Client: What is the target, and where does the binder sit?

Consultant: It is glutathione transferase lambda 2, from a flowering plant. The site is a mostly helical surface mixing hydrophobic and charged side chains, which a 63-residue minibinder meets with its second and third helices. All structures and binding outcomes here are computed predictions, not measurements.

Client: The target sequence is: MQDPDKRQFAEELLSYTDSFNKGVITSFKADGMNDAGAAFDYIEMALSKFDDGPFFLGQFSLVDIAYAPFIERFQPFLLDVKKYDIKAGRPKLATWIEEMNKNEAYKQTSLDPEEYIATYKKRFLAQL

The starting binder is: SKKFKKLYKKLKKLIKKYGISLYEIFQEIREFMKDNKDNEAEAFRLAKEMQEFIFNNFDLKDI

Computed backbone of the complex, before any changes:
């Protein structure tokens, strides 16, 4: 990565991953979706930062690898349990998800959405 | 690969013993990718499995 602005933004996004994870998980137990909504709104805005492609830094990078597993597990769980569609009102995130699902390396590691739903229902329902 | 397995074991140990952050994990994955430029799938697997390992050890009373 040779663009200084992209390098700086990559560090910001990688450092945000801990807060992103906590913000979304916090909403699993809450009555509303404010913390998760703020987290998804932030990455929606982040996907607008560069205009040379659909990925976080425009072109595919480690940042996309870092965020893909969050989306893979959170999207089906939130839709099923909270009736919350993370793509609604977030066209950049919707495009990003579509482009990530074309990546052969990512597809090699992906699990069925139903596996994530079942696993996380068991964990979170047992503790609610 | 052998480099993948070595890093995988290292990261699990660091998470359990020191509670390292996701940011620190991604710095290690970045270094792994510099040495293994053709191993994008292994980078995805590392990112996914380390996040899952942290999530499975996450104490829900802390949220």
């Amino acid at each position: 990565m040779q663009d200084p602005d992209k390098r700086q933004f990559a560090e910001e996004l990688l450092s945000y991953t801990d807060s992103f994870n906590k913000g979304v998980i916090t909403s699993f137990k809450a009555d509303g979706m404010n913390d998760a909504g703020a987290a998804f709104d932030y990455i929606e805005m982040a996907l607008s930062k560069f205009d040379d492609g659909p990925f976080f830094l425009g072109q595919f990078s480690l940042v996309d690898i870092a965020y893909a597993p969050f989306i893979e597990r959170f999207q089906p769980f939130l839709l099923d349990v909270k009736k919350y569609d993370i793509k609604a009102g977030r066209p950049k995130l919707a495009t990003w998800i579509e482009e990530m699902n074309k990546n052969e390396a990512y597809k090699q590691t992906s699990l069925d959405p139903e596996e994530y739903i079942a696993t996380y229902k068991k964990r979170f329902l047992a503790q609610l | 690969s052998k480099k993948f397995k070595k890093l995988y074991k290292k990261l699990k140990k660091l998470i359990k013993k020191y509670g390292i952050s996701l940011y620190e994990i991604f710095q290690e994955i970045r270094e792994f990718m510099k040495d293994n430029k053709d191993n994008e799938a292994e980078a995805f697997r590392l990112a996914k499995e380390m996040q899952e390992f942290i999530f499975n050890n996450f104490d829900l009373k802390d949220i």

Each trial alters the parent, meaning the best design so far. What happens with glutamate in place of the binder's Ala47 and leucine in place of its Lys48?

Consultant: Ala47 rests against target Ile65. Lys48 forms a salt bridge with target Glu72 and hydrogen bonds to Tyr116 and the Thr109 backbone. The pair is predicted to impair binding greatly, and no reliable pose emerges. Placing a charge beside a hydrophobic residue and removing a salt bridge could both be costly.

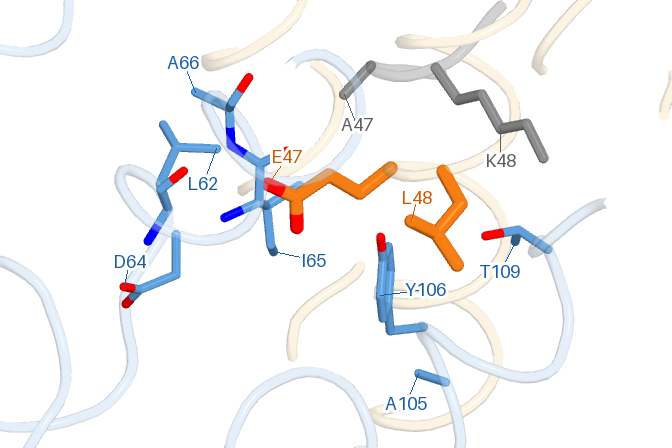
Glutamate and leucine in place of Ala47 and Lys48, overlaid on the parent's pose, with old side chains gray, new ones orange and target residues, including Ile65 and Thr109, blue. The close-ups each come from a single predicted structure, whose polar contacts are dashed; the description keeps to bonds found in a majority of the models.

Client: What about isoleucine in place of Tyr23 and leucine in place of Phe44?

Consultant: Tyr23 hydrogen bonds to target Glu11 and lies against Leu14 and Ser15. Phe44 nestles among target Phe60, Ile65, Met100, Ala105 and Tyr106. The modelled interaction gets much weaker. The binder cannot be placed with confidence, and losing either ring might be responsible.

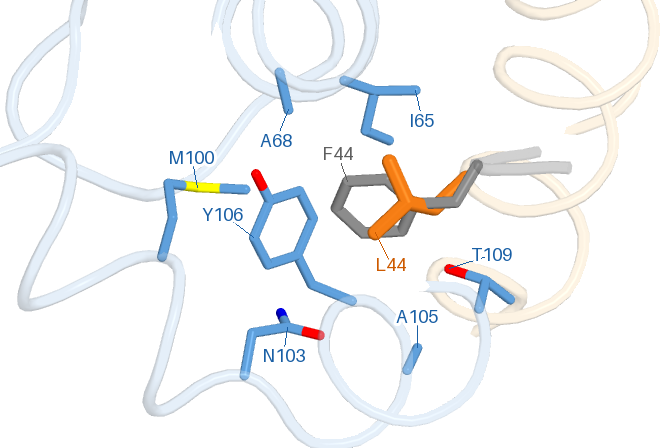
Leucine in place of Phe44, near target Ile65, Met100 and Tyr106.

Client: And glycine in place of Phe44, with glutamate in place of Phe58?

Consultant: Phe44 fills that hydrophobic pocket, while Phe58 touches target Ile25. This is a far poorer predicted binder, with no dependable pose. Glycine probably empties the pocket and loosens the helix, though the glutamate may contribute.

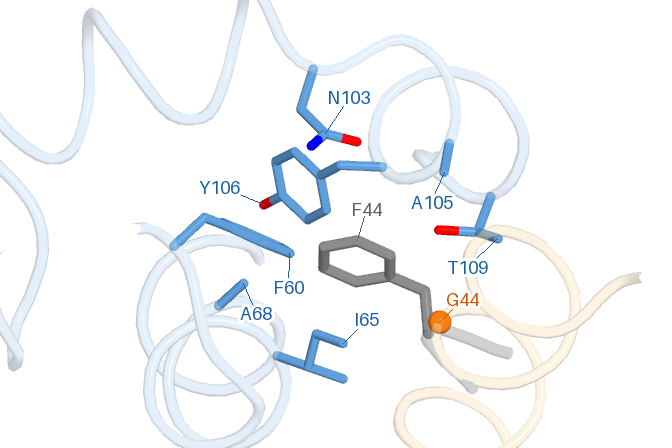
Glycine in place of Phe44, overlaid on the parent's pose near target Phe60, Ile65 and Tyr106.

Client: How about tyrosine in place of Phe26 and glutamate in place of Ala47?

Consultant: Phe26 contacts target Leu14, Thr17 and Ala66, and Ala47 meets Ile65. The variant is far inferior by the score, and its pose is uncertain. Glu47 is common to this trial and the first, which casts suspicion on it without isolating it.

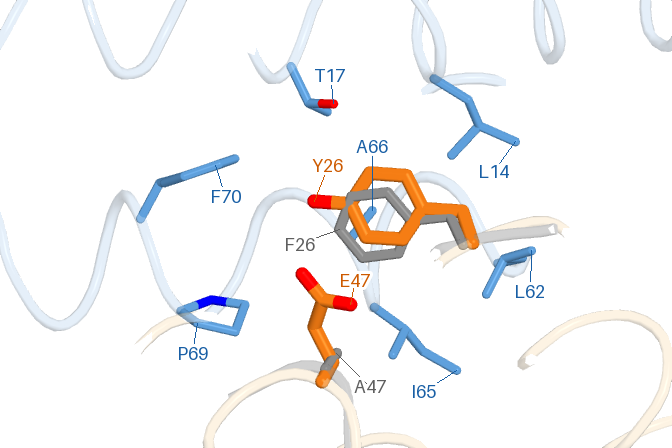
Tyrosine and glutamate in place of Phe26 and Ala47, near target Leu14, Ile65 and Ala66.

Client: What of histidine in place of Tyr23 and asparagine in place of Lys48?

Consultant: The old side chains reach target Glu11 and Glu72, respectively. These changes are predicted to weaken binding. His23 keeps its packing and Asn48 hydrogen bonds to target Arg73, but neither engages its glutamate, probably because both are too short.

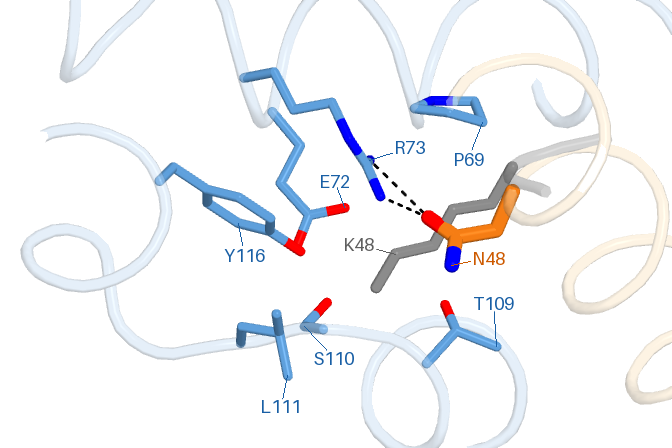
Asparagine in place of Lys48, near target Glu72 and Arg73.

Client: And phenylalanine in place of Leu22, with leucine in place of Asn56?

Consultant: Leu22 lies against target Thr17, Asp18 and Phe70, and Asn56 bonds through its backbone to Arg123. The modelled interaction gets stronger, making this the parent. Phe22 trades target Thr17 for Asn21, while Leu56 keeps the backbone bond. The ring may cover this patch better, but either change could explain the gain.

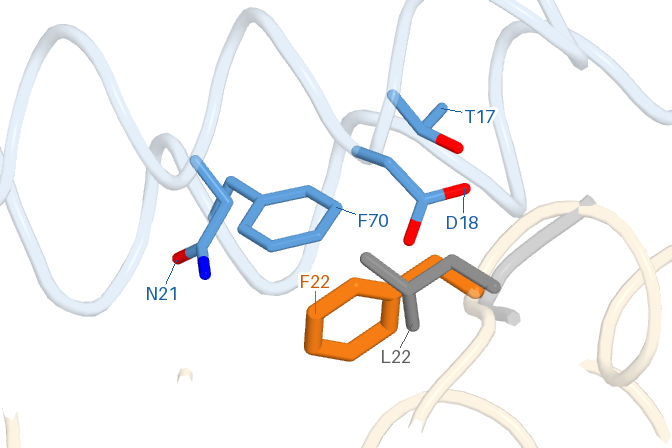
Phenylalanine in place of Leu22, near target Asp18, Asn21 and Phe70.

Client: What follows from arginine in place of Ser21 and tryptophan in place of Tyr23?

Consultant: Ser21, in a loop, only grazes target Asp18, and Tyr23 bonds to Glu11. The result is a poorer predicted binder. Arg21 stays peripheral, while Trp23 bonds to target Ser15 instead of Glu11, suggesting that a larger ring cannot stand in for the tyrosine hydroxyl.

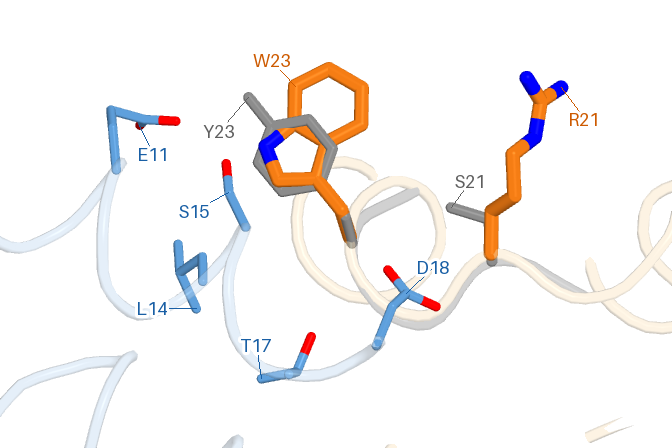
Arginine and tryptophan in place of Ser21 and Tyr23, near target Glu11, Ser15 and Asp18.

Client: How about valine in place of Tyr23 and glutamine in place of Asp59?

Consultant: Tyr23 spans target Glu11, Leu14 and Ser15, whereas Asp59 just brushes Arg123 and Gln127. The pair is predicted to weaken binding sharply. Gln59 gains a hydrogen bond to target Asn21, but Val23 retains only Ser15, so lost reach and packing are the likely cause.

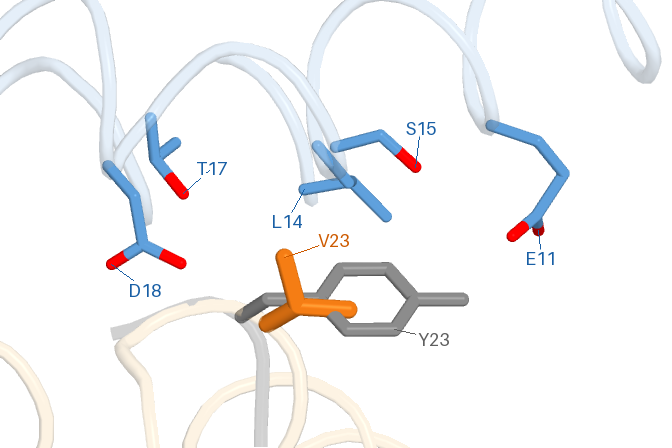
Valine in place of Tyr23, near target Glu11, Leu14 and Ser15.

Client: And glutamate in place of Tyr23, with glutamine in place of Asn57?

Consultant: Tyr23 donates its hydrogen bond to target Glu11, and Asn57 hardly meets Arg123. This variant is inferior by the score. Gln57 remains marginal, while Glu23 brings a negative charge close to target Glu11, plausibly turning attraction into repulsion.

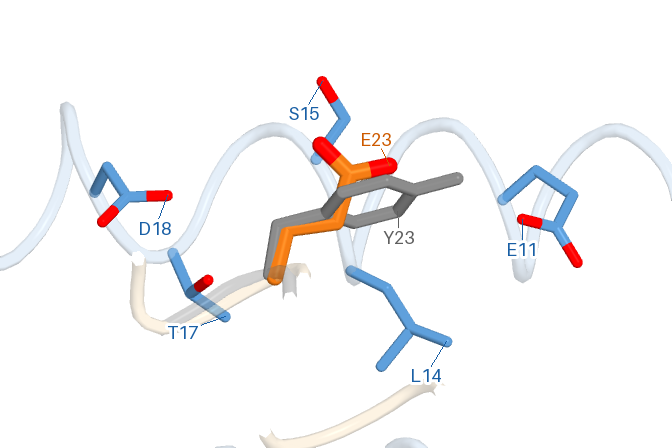
Glutamate in place of Tyr23, near target Glu11 and Leu14.

Client: What about leucine in place of both Phe22 and Ala41?

Consultant: Phe22 covers target Asp18, Asn21 and Phe70, and Ala41 touches Ala105. The modelled interaction gets weaker. Leu22 keeps those partners and Leu41 extends to target Gln108, so the local contacts offer little explanation, although binder Phe26 loses touch with target Phe70.

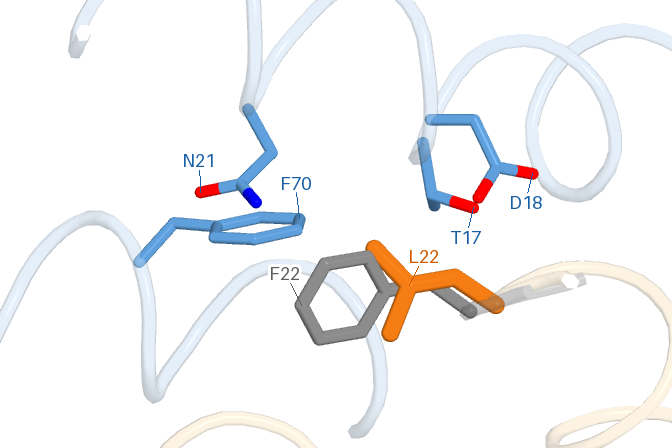
Leucine in place of Phe22, near target Thr17, Asn21 and Phe70.

Client: And serine in place of both Phe22 and Ile63?

Consultant: Phe22 occupies the patch by target Phe70, and Ile63, at the binder's tip, leans on target Ile25. The changes are predicted to impair binding severely. Ser22 hydrogen bonds to target Asp18 but gives up the packing, and Ser63 finds no lasting partner. Lost hydrophobic contact probably outweighs the new bond.

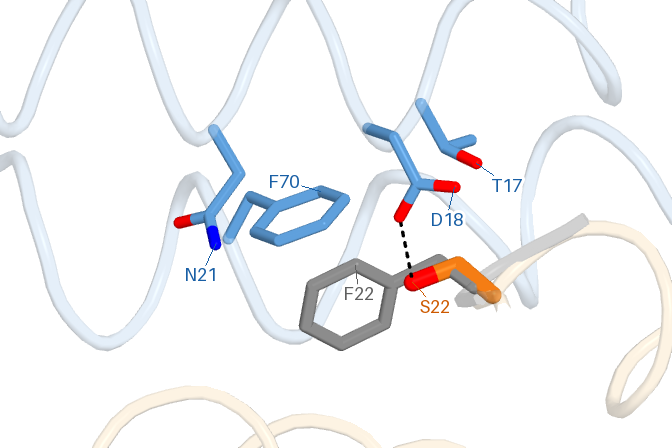
Serine in place of Phe22, near target Asp18 and Phe70.

Client: What happens with leucine in place of Phe55 and valine in place of Phe58?

Consultant: Phe55 contacts target Asn21, Ile25, Phe74, Tyr120 and Phe124, and both residues bond through their backbones to Arg123. Predicted binding is about the same, and the parent stays. Leu55 packs only against target Tyr120, but both backbone bonds survive. Binder Leu56 also settles against target Thr119 and Tyr120, which may compensate.

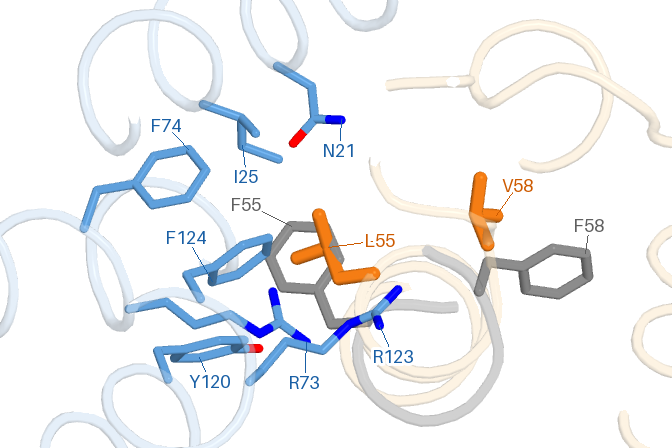
Leucine and valine in place of Phe55 and Phe58, near target Ile25, Tyr120 and Arg123.

Client: How about histidine in place of Tyr23 and methionine in place of Asp59?

Consultant: Tyr23 engages target Glu11, while Asp59 skims Arg123 and Gln127. This is a much poorer predicted binder. His23 again misses target Glu11, and Met59 scarcely reaches Asn21. The missing bond probably matters, but it does not explain why the drop exceeds that of the earlier histidine trial.

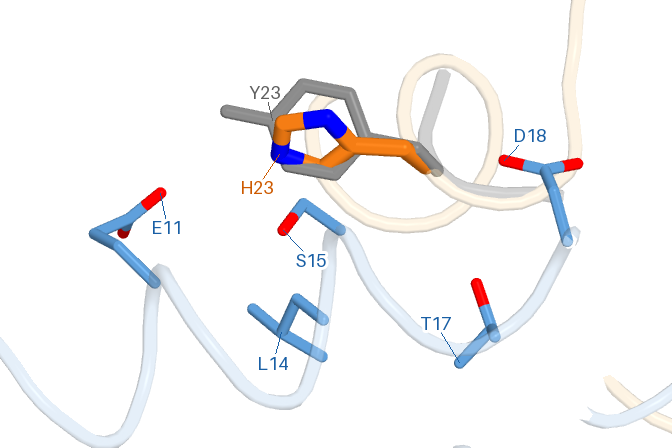
Histidine in place of Tyr23, near target Glu11, Leu14 and Ser15.

Client: And phenylalanine in place of Ala43, with leucine in place of Phe58?

Consultant: Ala43 sits on target Ile65, and the Phe58 backbone bonds to Arg123. The pair is predicted to impair binding. Both contacts persist, and Leu58 adds target Phe124. However, binder Met33 shifts from target Ile65 to Leu62, and binder Gln27 loses target Glu11. The bulky Phe43 may be nudging the neighbouring helix.

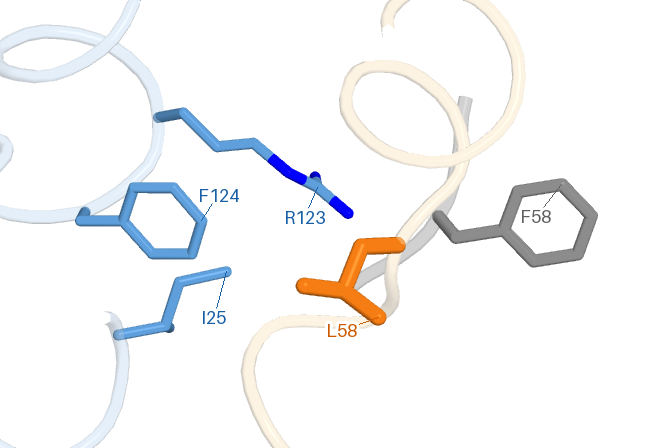
Leucine in place of Phe58, near target Ile25, Arg123 and Phe124.

Client: What of tyrosine in place of Phe26 and serine in place of Asn39?

Consultant: Phe26 lies among target Leu14, Thr17, Ala66 and Phe70, while Asn39, in a loop, has no consistent partner. The changes are predicted to strengthen binding, and both enter the parent. Tyr26 loses target Phe70 but adds a hydrogen bond to the Ala66 backbone. That bond is a plausible reason, since Ser39 stays off the interface, though an effect on the loop cannot be excluded. It also points further toward Glu47 as the problem in the earlier Tyr26 trial.

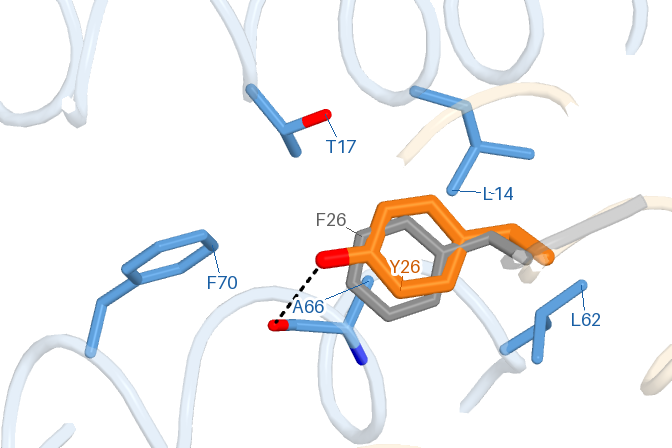
Tyrosine in place of Phe26, near target Leu14, Thr17 and Ala66.

Client: How about glutamate in place of Ala41 and glutamine in place of Leu56?

Consultant: Ala41 touches target Ala105, and Leu56 now rests on Tyr120 and Arg123. The modelled interaction gets far weaker. Glu41 reaches target Gln108 as well as Ala105, while Gln56 only grazes Arg123. Either the lost leucine packing or a charge at a snug position could be responsible.

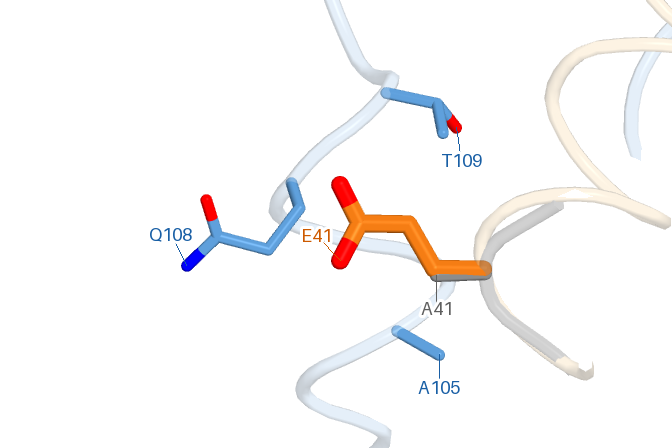
Glutamate in place of Ala41, near target Ala105 and Gln108.

Client: And leucine in place of Phe22, with tryptophan in place of Ala41?

Consultant: Phe22 covers target Thr17, Asp18, Asn21 and Phe70, and Ala41 faces Ala105. The variant is inferior by the score. Leu22 loses target Asn21 and its backbone bond to Asp18, while Trp41 gains no partner for its bulk. Both returns to Leu22 also enlarge binder position 41, so the effects cannot be separated.

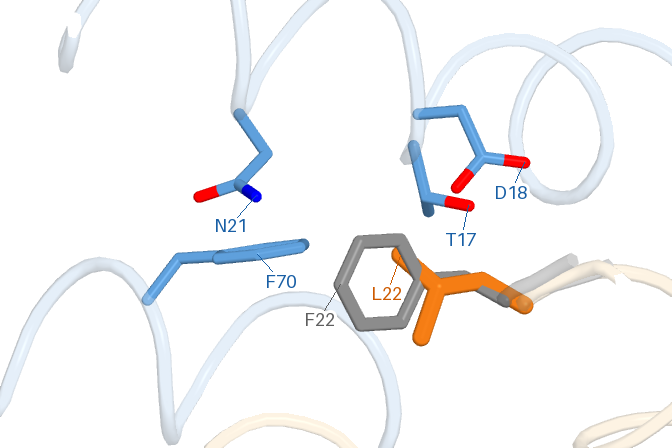
Leucine in place of Phe22, near target Asp18, Asn21 and Phe70.

Client: What about asparagine in place of Phe22 and glutamine in place of Ile63?

Consultant: Phe22 holds the same patch, and Ile63 contacts target Ile25. This is a poorer predicted binder. Asn22 keeps only target Asp18, hydrogen bonding to it, and Gln63 merely brushes Gln127. As with the serines, polar groups seem unable to replace the hydrophobic packing.

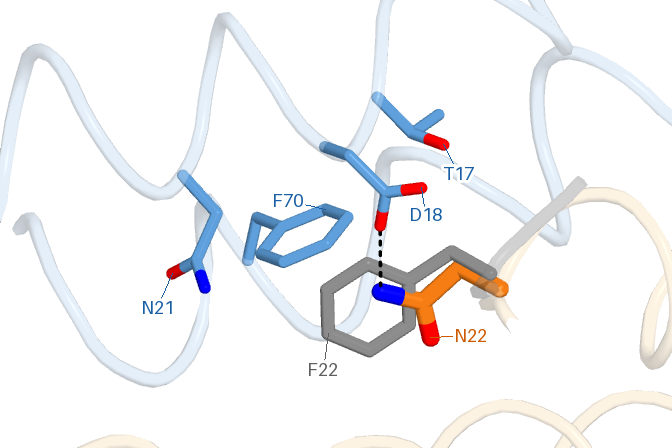
Asparagine in place of Phe22, near target Asp18 and Phe70.

Client: And aspartate in place of Glu40, with isoleucine in place of Glu52?

Consultant: Glu40 lies against target Phe60, and Glu52 forms a salt bridge with Arg73. The pair is predicted to improve binding and is carried forward. Asp40 makes only glancing contact, while Ile52 packs against target Arg73. An exposed salt bridge can be worth little, and isoleucine may suit the arginine's hydrocarbon stem, but the contacts do not settle which change helps.

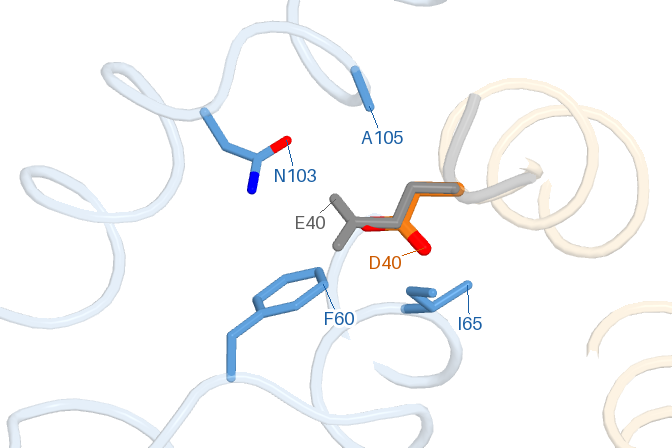
Aspartate in place of Glu40, near target Phe60, Ile65 and Ala105.

Client: Which design is best overall?

Consultant: That one, which is far superior to the start by the score and has a confidently predicted interface. It carries Phe22, Tyr26, Ser39, Asp40, Ile52 and Leu56.

Its sequence is: SKKFKKLYKKLKKLIKKYGISFYEIYQEIREFMKDNKDSDAEAFRLAKEMQIFIFLNFDLKDI

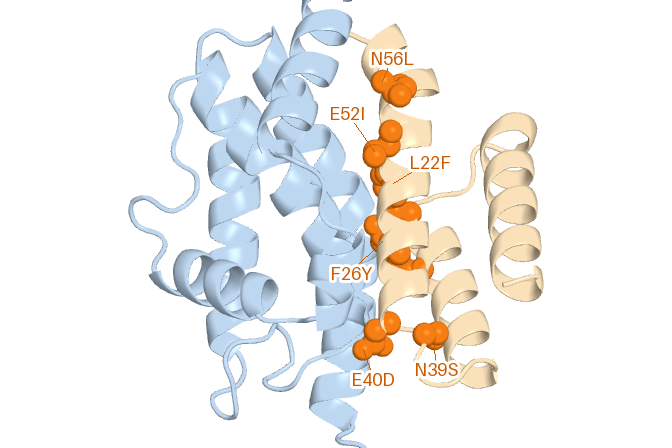
The final complex, with the target pale blue, the binder pale orange and side chains that differ from the start as orange spheres.

Client: So what does this target want from a binder?

Consultant: The changes come in pairs, so each preference is an inference. On the binder's second helix, the predictions favor phenylalanine at 22 against target Asn21 and Phe70, tyrosine at 23 reaching Glu11, and tyrosine at 26 bonding to the Ala66 backbone. Binder Gln27 and Arg30 also engage target Glu11, though neither is varied.

On the third helix, they favor Phe44 in the pocket around target Ile65 and Tyr106, Lys48 opposite target Glu72, and small residues at binder positions 41, 43 and 47. Hydrophobic side chains appear to suit 52, 56 and the terminal 63, while 55 and 58 tolerate smaller hydrophobic replacements.

They disfavor replacing binder Tyr23, shrinking Phe44, removing the charge of Lys48, putting polar residues at 22 and 63, adding bulk at 41 or 43, and placing glutamate at 23, 41 or 47.